User: The target is a bacterial peptidase A2 domain-containing protein: MTKVRFDPNEPLLIFGCMVEYHSRAFLDLALDTGASSTIISEKIAQEIGYDLSRVSKQTTFSDASQTHLVSEVTLKSLSLATARVENIKVLCYTMREEHGIDGVIGLNFIRQFKIVMDFETGILTLDPIQSQPQTHEQK
The starting nanobody, numbered sequentially along its chain, is: QLQLVESGGGLVQAGGSLRLSCTASGSVSHAGWFRQGPGKEREFVAVIRWSNGDSYYVDSVKGRFTISRDNAKNTLYLQMNSLKSEDTAVYYCAAARRGDRPKFPYWGKGTRVTVSS

In silico complex, binder last:
């Protein structure tokens, strides 16, 4: 179980998160239950060792104004405090930084957890969801 | 330019504790501790997001080390408990202002920690 504090009155719920590929970066990511995918900026992807000029995987991403073709990469891990997801796919897209964020945490991370956002206490709780007891290890 | 001054290093027996301090000359967005052991490359130890205290640790120090900050003193801390000989290193304070992220462009000169068995 992971518990982290947030300010319930801030316009975005921003958390310090560690991402890792060849190297690590400690990022400001906004929790966004309206995003299907986790997003990091293109600058960050390059800083942790990804060569965006050699990415073969592309996908579409729509912001408020248009649809973009963006790189999809796989991080070794993304951690929000002790809540860690390994081998997570993220989109590389540089958003307007009106709030100074480095990206967003989307549902592909969030759905790994039972999540409680308590705006009275300002505590976010993340508990890993147990998969079925038998993972499919077929012989 | 942001200046960082570490203190609190020293000689300690295995199993002992030390607290490192790092005072910053100006505002900090993110800060952390790095270390370089004898004959090793510098490695990440811990980082903290200044505004709300979110932190992350390298696996080898989880449960033993605690990073924190004091806004009033503009000071970063590393509480090191249950020290092991493997923790012997020069410890560096590093910091970034809001516009510098994710890089840490400002570094202290380091403080030496020696853990004797």
């Amino acid at each position: 179980m992971t518990k982290v504090r947030f300010d319930p009155n801030e316009p975005l719920l921003i958390f310090g998160c560690m991402v890792e590929y060849h190297s690590r970066a400690f990022l400001d990511l906004a929790l966004d239950t309206g995003a299907s995918s986790t997003i990091i900026s293109e600058k960050i992807a390059q800083e942790i060792g990804y060569d965006l000029s050699r990415v073969s995987k592309q996908t579409t991403f729509s912001d408020a104004s248009q649809t973009h073709l963006v790189s999809e990469v796989t991080l070794k891990s993304l951690s929000l405090a002790t809540a860690r997801v390994e081998n997570i796919k993220v989109l590389c897209y540089t958003m307007r930084e009106e709030h100074g964020i480095d990206g967003v945490i989307g549902l592909n991370f969030i759905r790994q957890f039972k999540i409680v956002m308590d705006f009275e206490t300002g505590i976010l709780t993340l508990d890993p969801i147990q998969s079925q007891p038998q993972t499919h290890e077929q012989k | 330019q942001l200046q960082l001054v570490e203190s609190g290093g020293g000689l300690v027996q295995a199993g002992g504790s030390l607290r490192l301090s790092c005072t910053a000359s100006g505002s900090v967005s993110h800060a952390g501790w790095f270390r370089q052991g004898p004959g090793k490359e510098r490695e990440f130890v811990a980082v903290i997001r200044w505004s709300n205290g979110d932190s992350y640790y390298v696996d080898s120090v989880k449960g033993r080390f605690t990073i924190s900050r004091d806004n009033a003193k503009n000071t970063l801390y590393l509480q090191m408990n249950s020290l092991k000989s493997e923790d012997t290193a020069v410890y560096y304070c590093a910091a970034a202002r809001r516009g510098d992220r994710p890089k840490f462009p400002y570094w202290g000169k380091g403080t030496r920690v020696t853990v004797s068995s």

Model: All structures and outcomes here come from a prediction model, so real binding may differ.

User: What do the binder substitutions H30K and D54H do together?

Model: His30 rests against target Phe26 and hydrogen-bonds to Asp28, while Asp54 bonds to the target's Gly16 backbone. The mutant is predicted to bind much more weakly than the starting sequence, which remains the parent. No reliable pose emerges, possibly because those bonds are disrupted, though neither substitution can be singled out.

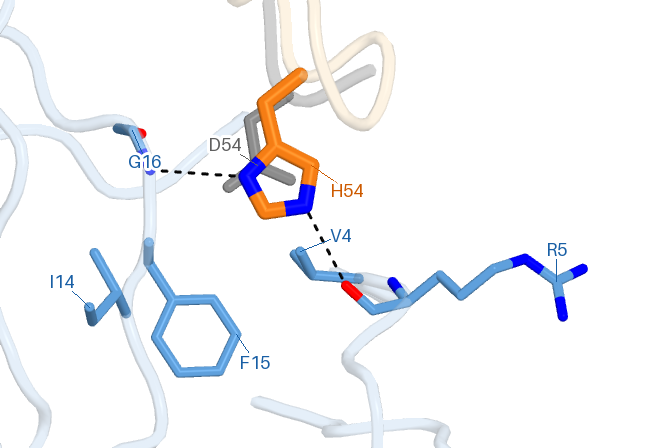
D54H is shown with the old side chain in gray, the new one in orange, and target Arg5, Ile14, Phe15 and Gly16 in blue. In every panel, a dashed line is a polar contact in that particular model; the text goes by what most predictions agree on, which may be fewer bonds.

User: What about R49K with D54Y?

Model: Arg49 touches target Phe26, bonds to the Ile14 backbone and forms a salt bridge with Asp28; Asp54 meets target Gly16. This pair underperforms badly in silico, with no dependable pose. Lysine keeps the charge but may not reproduce arginine's hydrogen bonds, and tyrosine may crowd the target's strand.

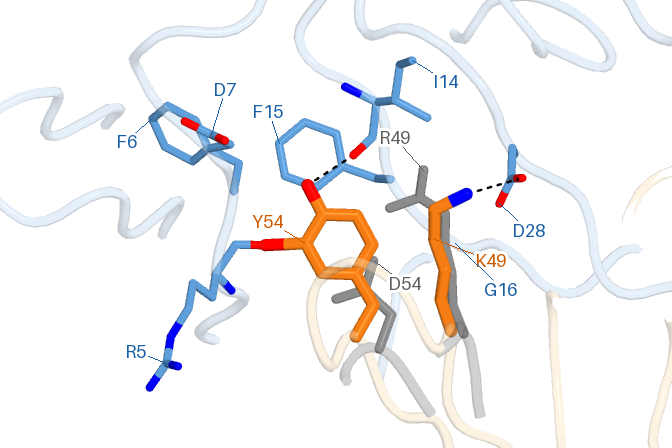
D54Y and R49K appear with target Ile14, Gly16 and Asp28.

User: And R49H with P102H?

Model: Arg49 pairs with target Asp28, and Pro102 nestles against target Ala25, Ile44 and Glu47. By the model, the mutant is far less likely to bind and cannot be placed with confidence. Histidine may lack arginine's reach, fit poorly in proline's place, or both.

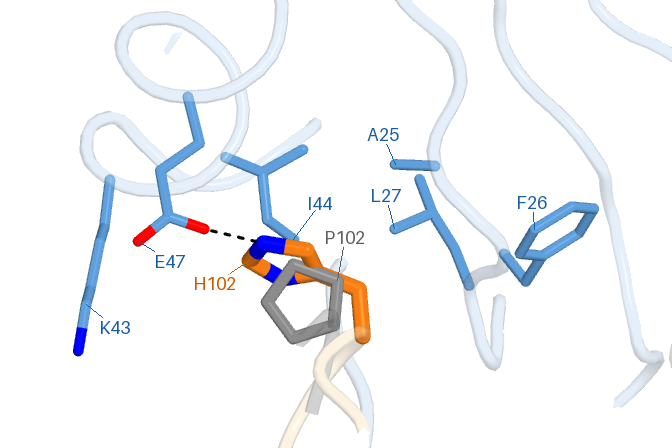
P102H appears with target Ala25, Ile44 and Glu47.

User: What does R101G do?

Model: Arg101 forms salt bridges with target Asp28 and Asp102, plus backbone-mediated hydrogen bonds with Lys43 and Gly100. The mutant is predicted to bind more weakly. Gly101 makes no lasting contact, binder His30 loses its bond to target Asp28, and binder Pro102 trades target Glu47 for Leu27. Glycine's flexibility probably unsettles the loop.

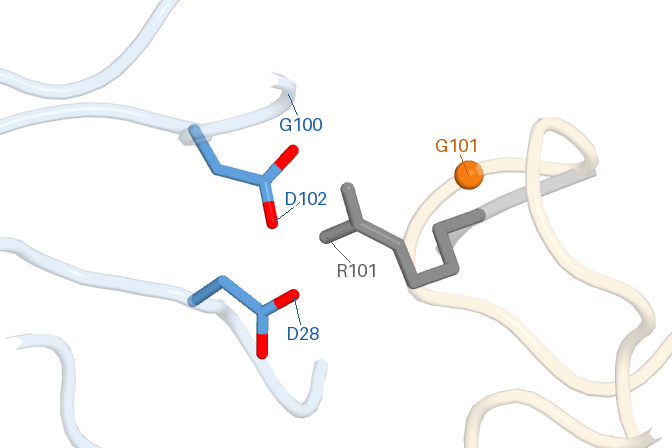
R101G is drawn with target Asp28, Gly100 and Asp102.

User: How do I48Y and Y56R fare?

Model: Ile48 only grazes target Phe26, whereas Tyr56 lies against target Met18 and Ser79 and hydrogen-bonds to Arg84. Predicted binding is much weaker, with no convincing pose. Extra bulk at 48 or a charge beside the nonpolar methionine could be responsible.

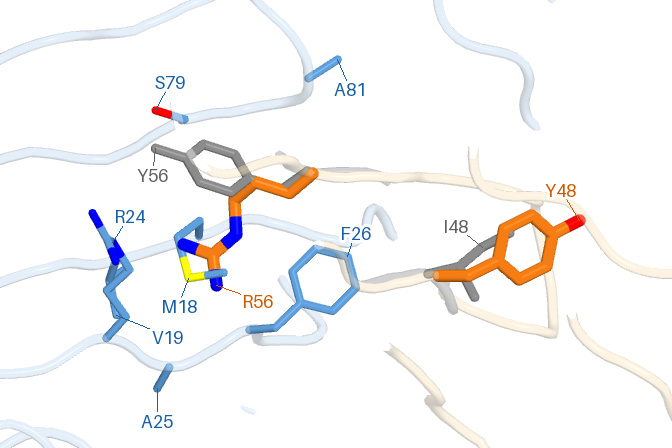
Y56R and I48Y are overlaid on the parent's pose, with target Met18, Phe26 and Ser79.

User: What about R49N alone?

Model: Arg49 spans target Ile14, Phe26 and Asp28. Replacing it makes binding far less likely, by the model, and leaves no trustworthy pose. This isolates the arginine's importance: short, neutral asparagine presumably cannot link the target's backbone to its acidic side chain.

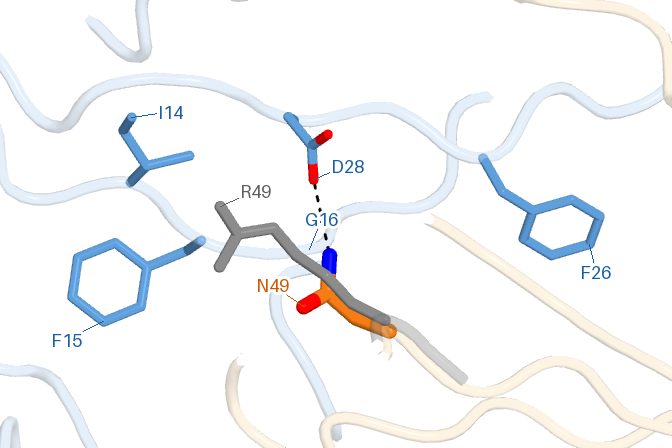
R49N is shown with target Ile14, Phe26 and Asp28.

User: And R49E with R101F?

Model: Both arginines pair with target Asp28. The mutant greatly underperforms in silico, and its placement is uncertain. Glutamate probably repels that aspartate, while phenylalanine's share cannot be separated.

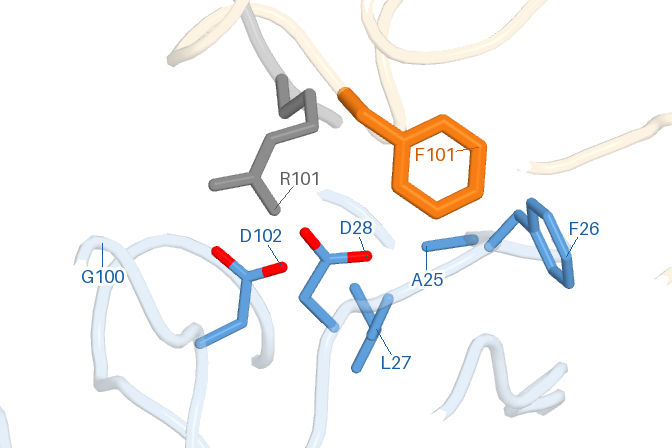
R101F is overlaid on the parent's pose, with target Phe26, Asp28 and Asp102.

User: What happens with Y56F?

Model: Tyr56 contacts target Met18, Ser79 and Arg84. The mutant is predicted to bind about as tightly, so the parent sequence stays. Phe56 lacks the hydrogen bond but touches target Gly16, Cys17, Met18, Phe26, Ser79, Leu80 and Ala81, suggesting that the ring matters more than the hydroxyl.

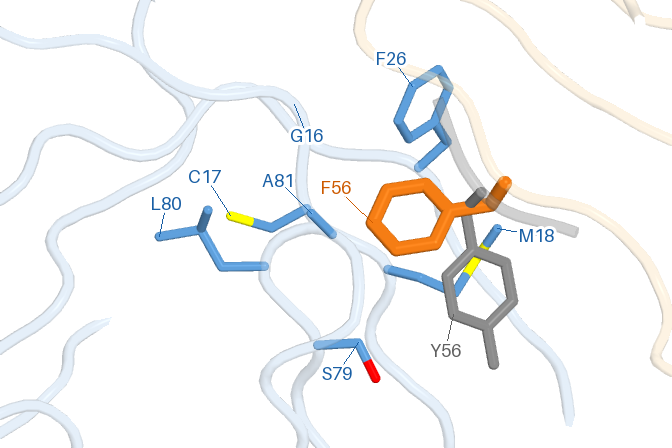
Y56F appears with target Met18, Phe26, Ser79 and Ala81.

User: And P102S?

Model: Pro102 sits against target Ala25 and the helix bearing Ile44 and Glu47. Much weaker binding is predicted. Ser102 only brushes the target, and binder Arg101 loses its salt bridge to target Asp28, despite gains at binder Asn52 and Tyr56. Proline's rigid ring likely shapes the loop.

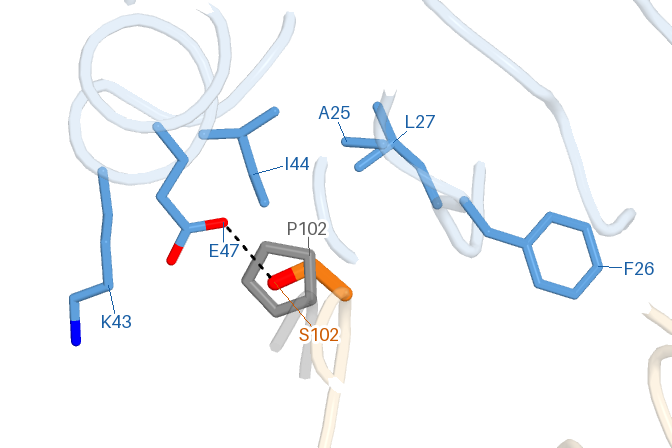
P102S is drawn with target Ala25, Ile44 and Glu47.

User: What about G99A with R101L?

Model: Gly99 has no stable contact, while Arg101 engages target Asp28, Lys43, Gly100 and Asp102. This mutant outperforms in silico and becomes the parent sequence. Ala99 grazes target Lys43, and Leu101 keeps the backbone bond to it. Binder Arg98 now pairs with target Asp28 and bonds to the Gly100 and Ile101 backbones, although binder Lys103 leaves target Glu47. Arg98 taking over may explain the gain, but neither substitution earns the credit alone.

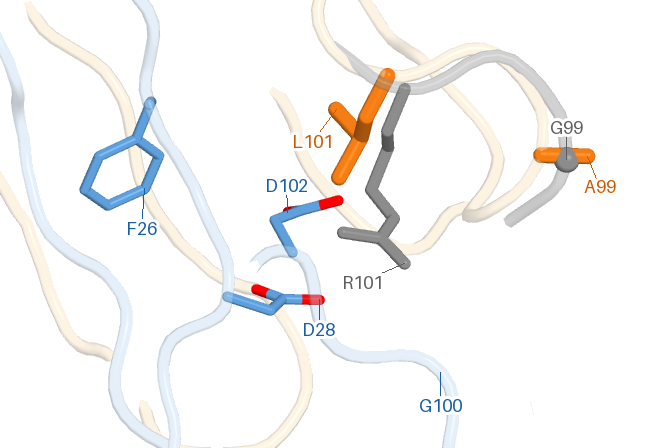
R101L and G99A appear with target Asp28, Gly100 and Asp102.

User: How do N52D and D54N affect that parent?

Model: Asn52 lightly touches target Arg5, Ile14 and Phe15; Asp54 meets target Phe15 and bonds to the Gly16 backbone. The mutant is far less likely to bind, by the model. Asp52 makes only glancing contacts, Asn54 bonds to the target's Arg5 backbone instead, and binder Arg49 loses target Phe26. Moving the negative charge may disturb the fit along this strand.

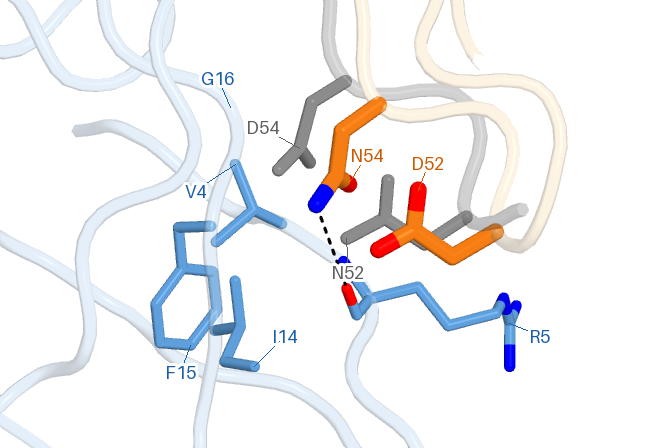
D54N and N52D are shown with target Arg5, Ile14, Phe15 and Gly16.

User: And R49G with R98G?

Model: Both arginines form salt bridges with target Asp28, and Arg98 also reaches target Asp102. The pair is predicted to bind much more weakly, with no credible pose. Stripping both side chains probably leaves this acidic patch without partners.

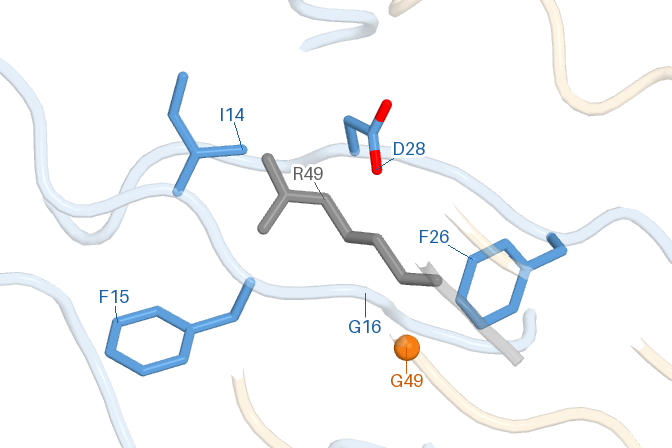
R49G appears with target Ile14, Phe26 and Asp28.

User: What does P102S do in the current parent?

Model: Here Pro102 leans on target Ile44 and Glu47. The mutant underperforms in silico. Serine holds no steady contact, the pose shifts, and binder Arg98 loses its links to target Asp28 and Gly100. Binder Tyr56 gains contacts, but these apparently cannot replace proline's support.

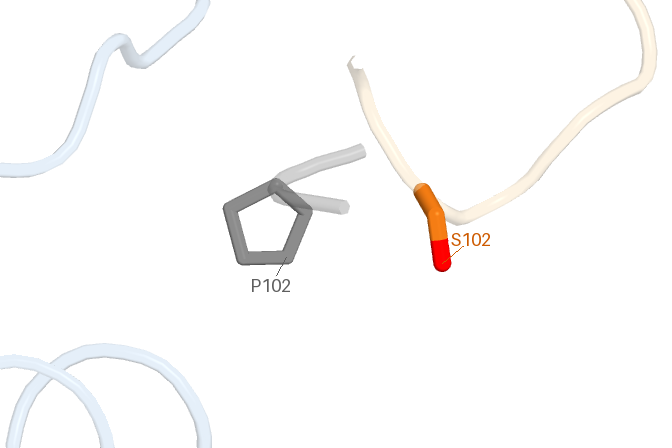
P102S is shown with the parent binder overlaid on the new pose.

User: What about H30K with P102G?

Model: His30 contacts target Phe26 and Asp28, and Pro102 meets the target's helix. Binding becomes far less likely, by the model. Lys30 reaches target Asp102 and the Phe26 backbone, but Gly102 merely skims the surface, and binder Arg98 again loses target Asp28 and Gly100. That echo of P102S suggests a loosened loop, though H30K may contribute.

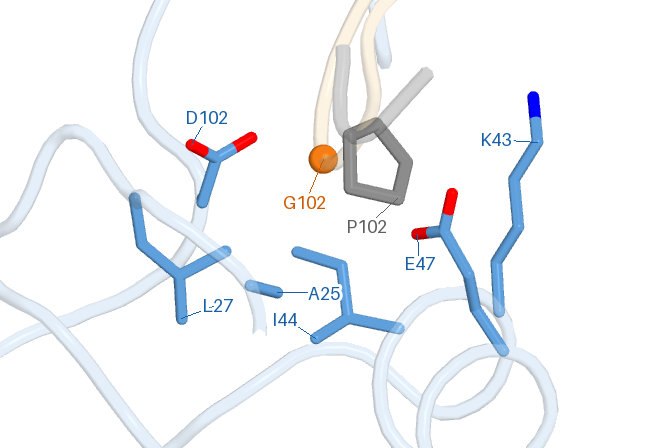
P102G is drawn with target Ala25, Ile44 and Glu47.

User: And D54N alone?

Model: Asp54 lies against target Phe15 and Gly16, bonding to the latter's backbone. The mutant is predicted to bind more tightly and becomes the parent sequence. Asn54 bonds to the backbones of both target Arg5 and Gly16, plausibly because its amide can donate as well as accept hydrogen bonds. This points to N52D as the liability in the earlier pair.

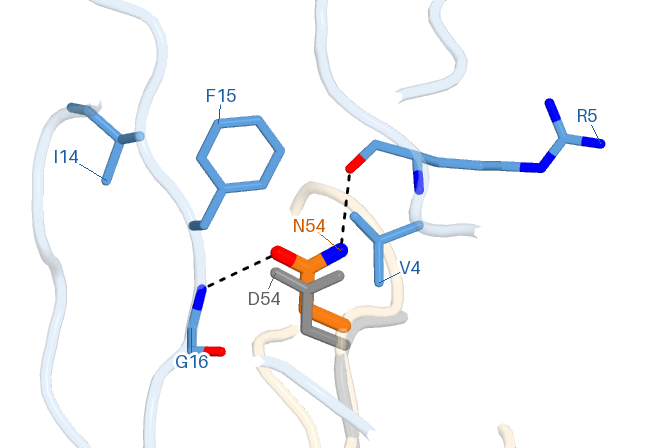
D54N appears with target Arg5, Phe15 and Gly16.

User: How does Y56R do by itself?

Model: Tyr56 now rests on target Met18, Phe26 and Ser79. The mutant underperforms severely in silico and has no reliable pose. Since phenylalanine was tolerated, this largely nonpolar patch seems to prefer a ring to a flexible, charged chain.

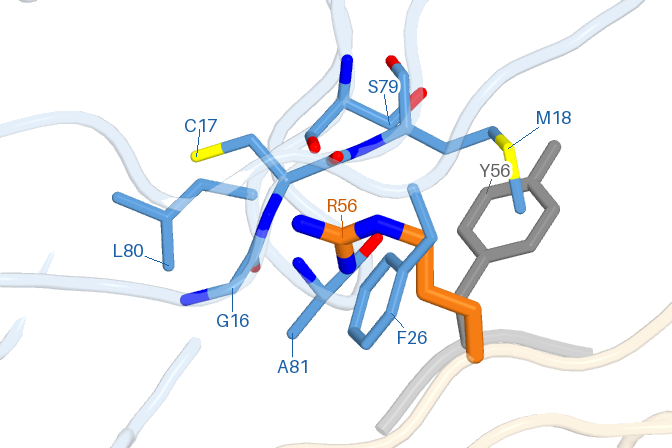
Y56R is overlaid on the parent's pose, with target Met18, Phe26 and Ser79.

User: What about V47L?

Model: Val47 touches target Phe26. With leucine, predicted binding is much weaker, and the model cannot settle on a placement. No contacts are available to explain this, but the longer side chain may not fit.

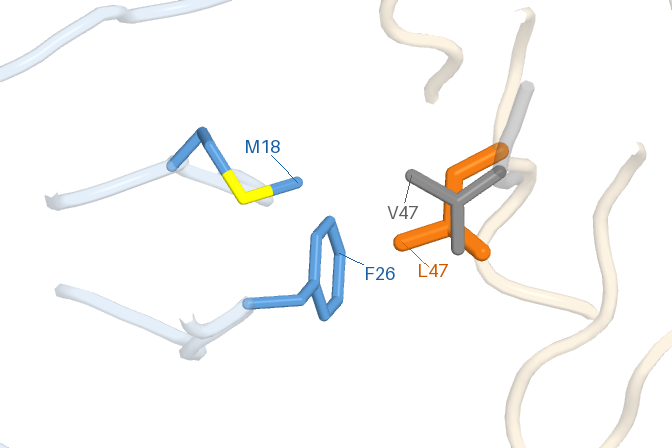
V47L is shown with target Met18 and Phe26.

User: And L101Y?

Model: Leu101 bonds through its backbone to target Lys43. The mutant is far less likely to bind, by the model. Tyr101 engages target Phe26 instead, while binder Arg98 loses target Ile101 and binder Pro102 loses target Glu47. The large ring probably pulls the loop out of position.

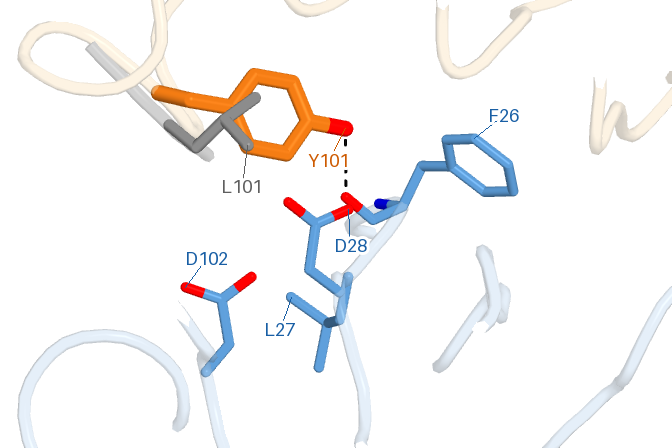
L101Y appears with target Phe26, Leu27, Asp28 and Asp102.

User: Which design is best overall, and what does this target want?

Model: The best carries G99A, R101L and D54N, far outperforms the start in silico, and has a confidently predicted interface: QLQLVESGGGLVQAGGSLRLSCTASGSVSHAGWFRQGPGKEREFVAVIRWSNGNSYYVDSVKGRFTISRDNAKNTLYLQMNSLKSEDTAVYYCAAARRADLPKFPYWGKGTRVTVSS

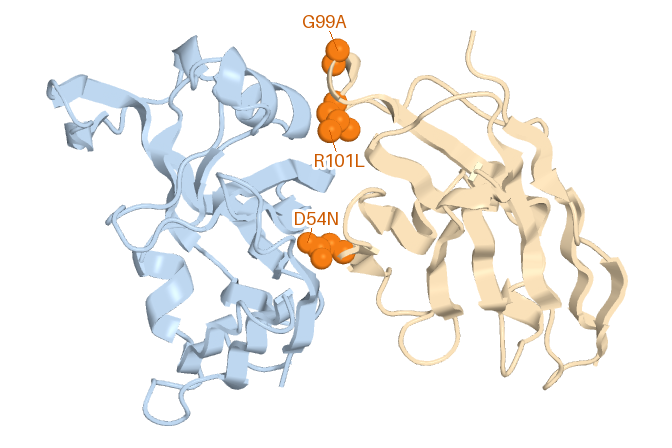
The whole final complex shows the target in pale blue and the binder in pale orange, with side chains changed from the start as orange spheres.

The predictions favor binder arginines at 49 and 98, which pair with target Asp28 and bond to nearby backbone, with Arg98 also reaching target Asp102. They favor covering target Met18 and Phe26 with binder His30, Phe44, a compact Val47 and an aromatic ring at 56. Neutral amides at binder 52 and 54 suit the target's backbone at Arg5, Ile14 and Gly16. Against the target's helix, they favor binder Pro102, along with Ala99 and Leu101 as a pair.

They disfavor replacing binder Arg49 or Pro102, and placing leucine at 47, arginine at 56, glycine or tyrosine at 101, or aspartate at 52 alongside Asn54.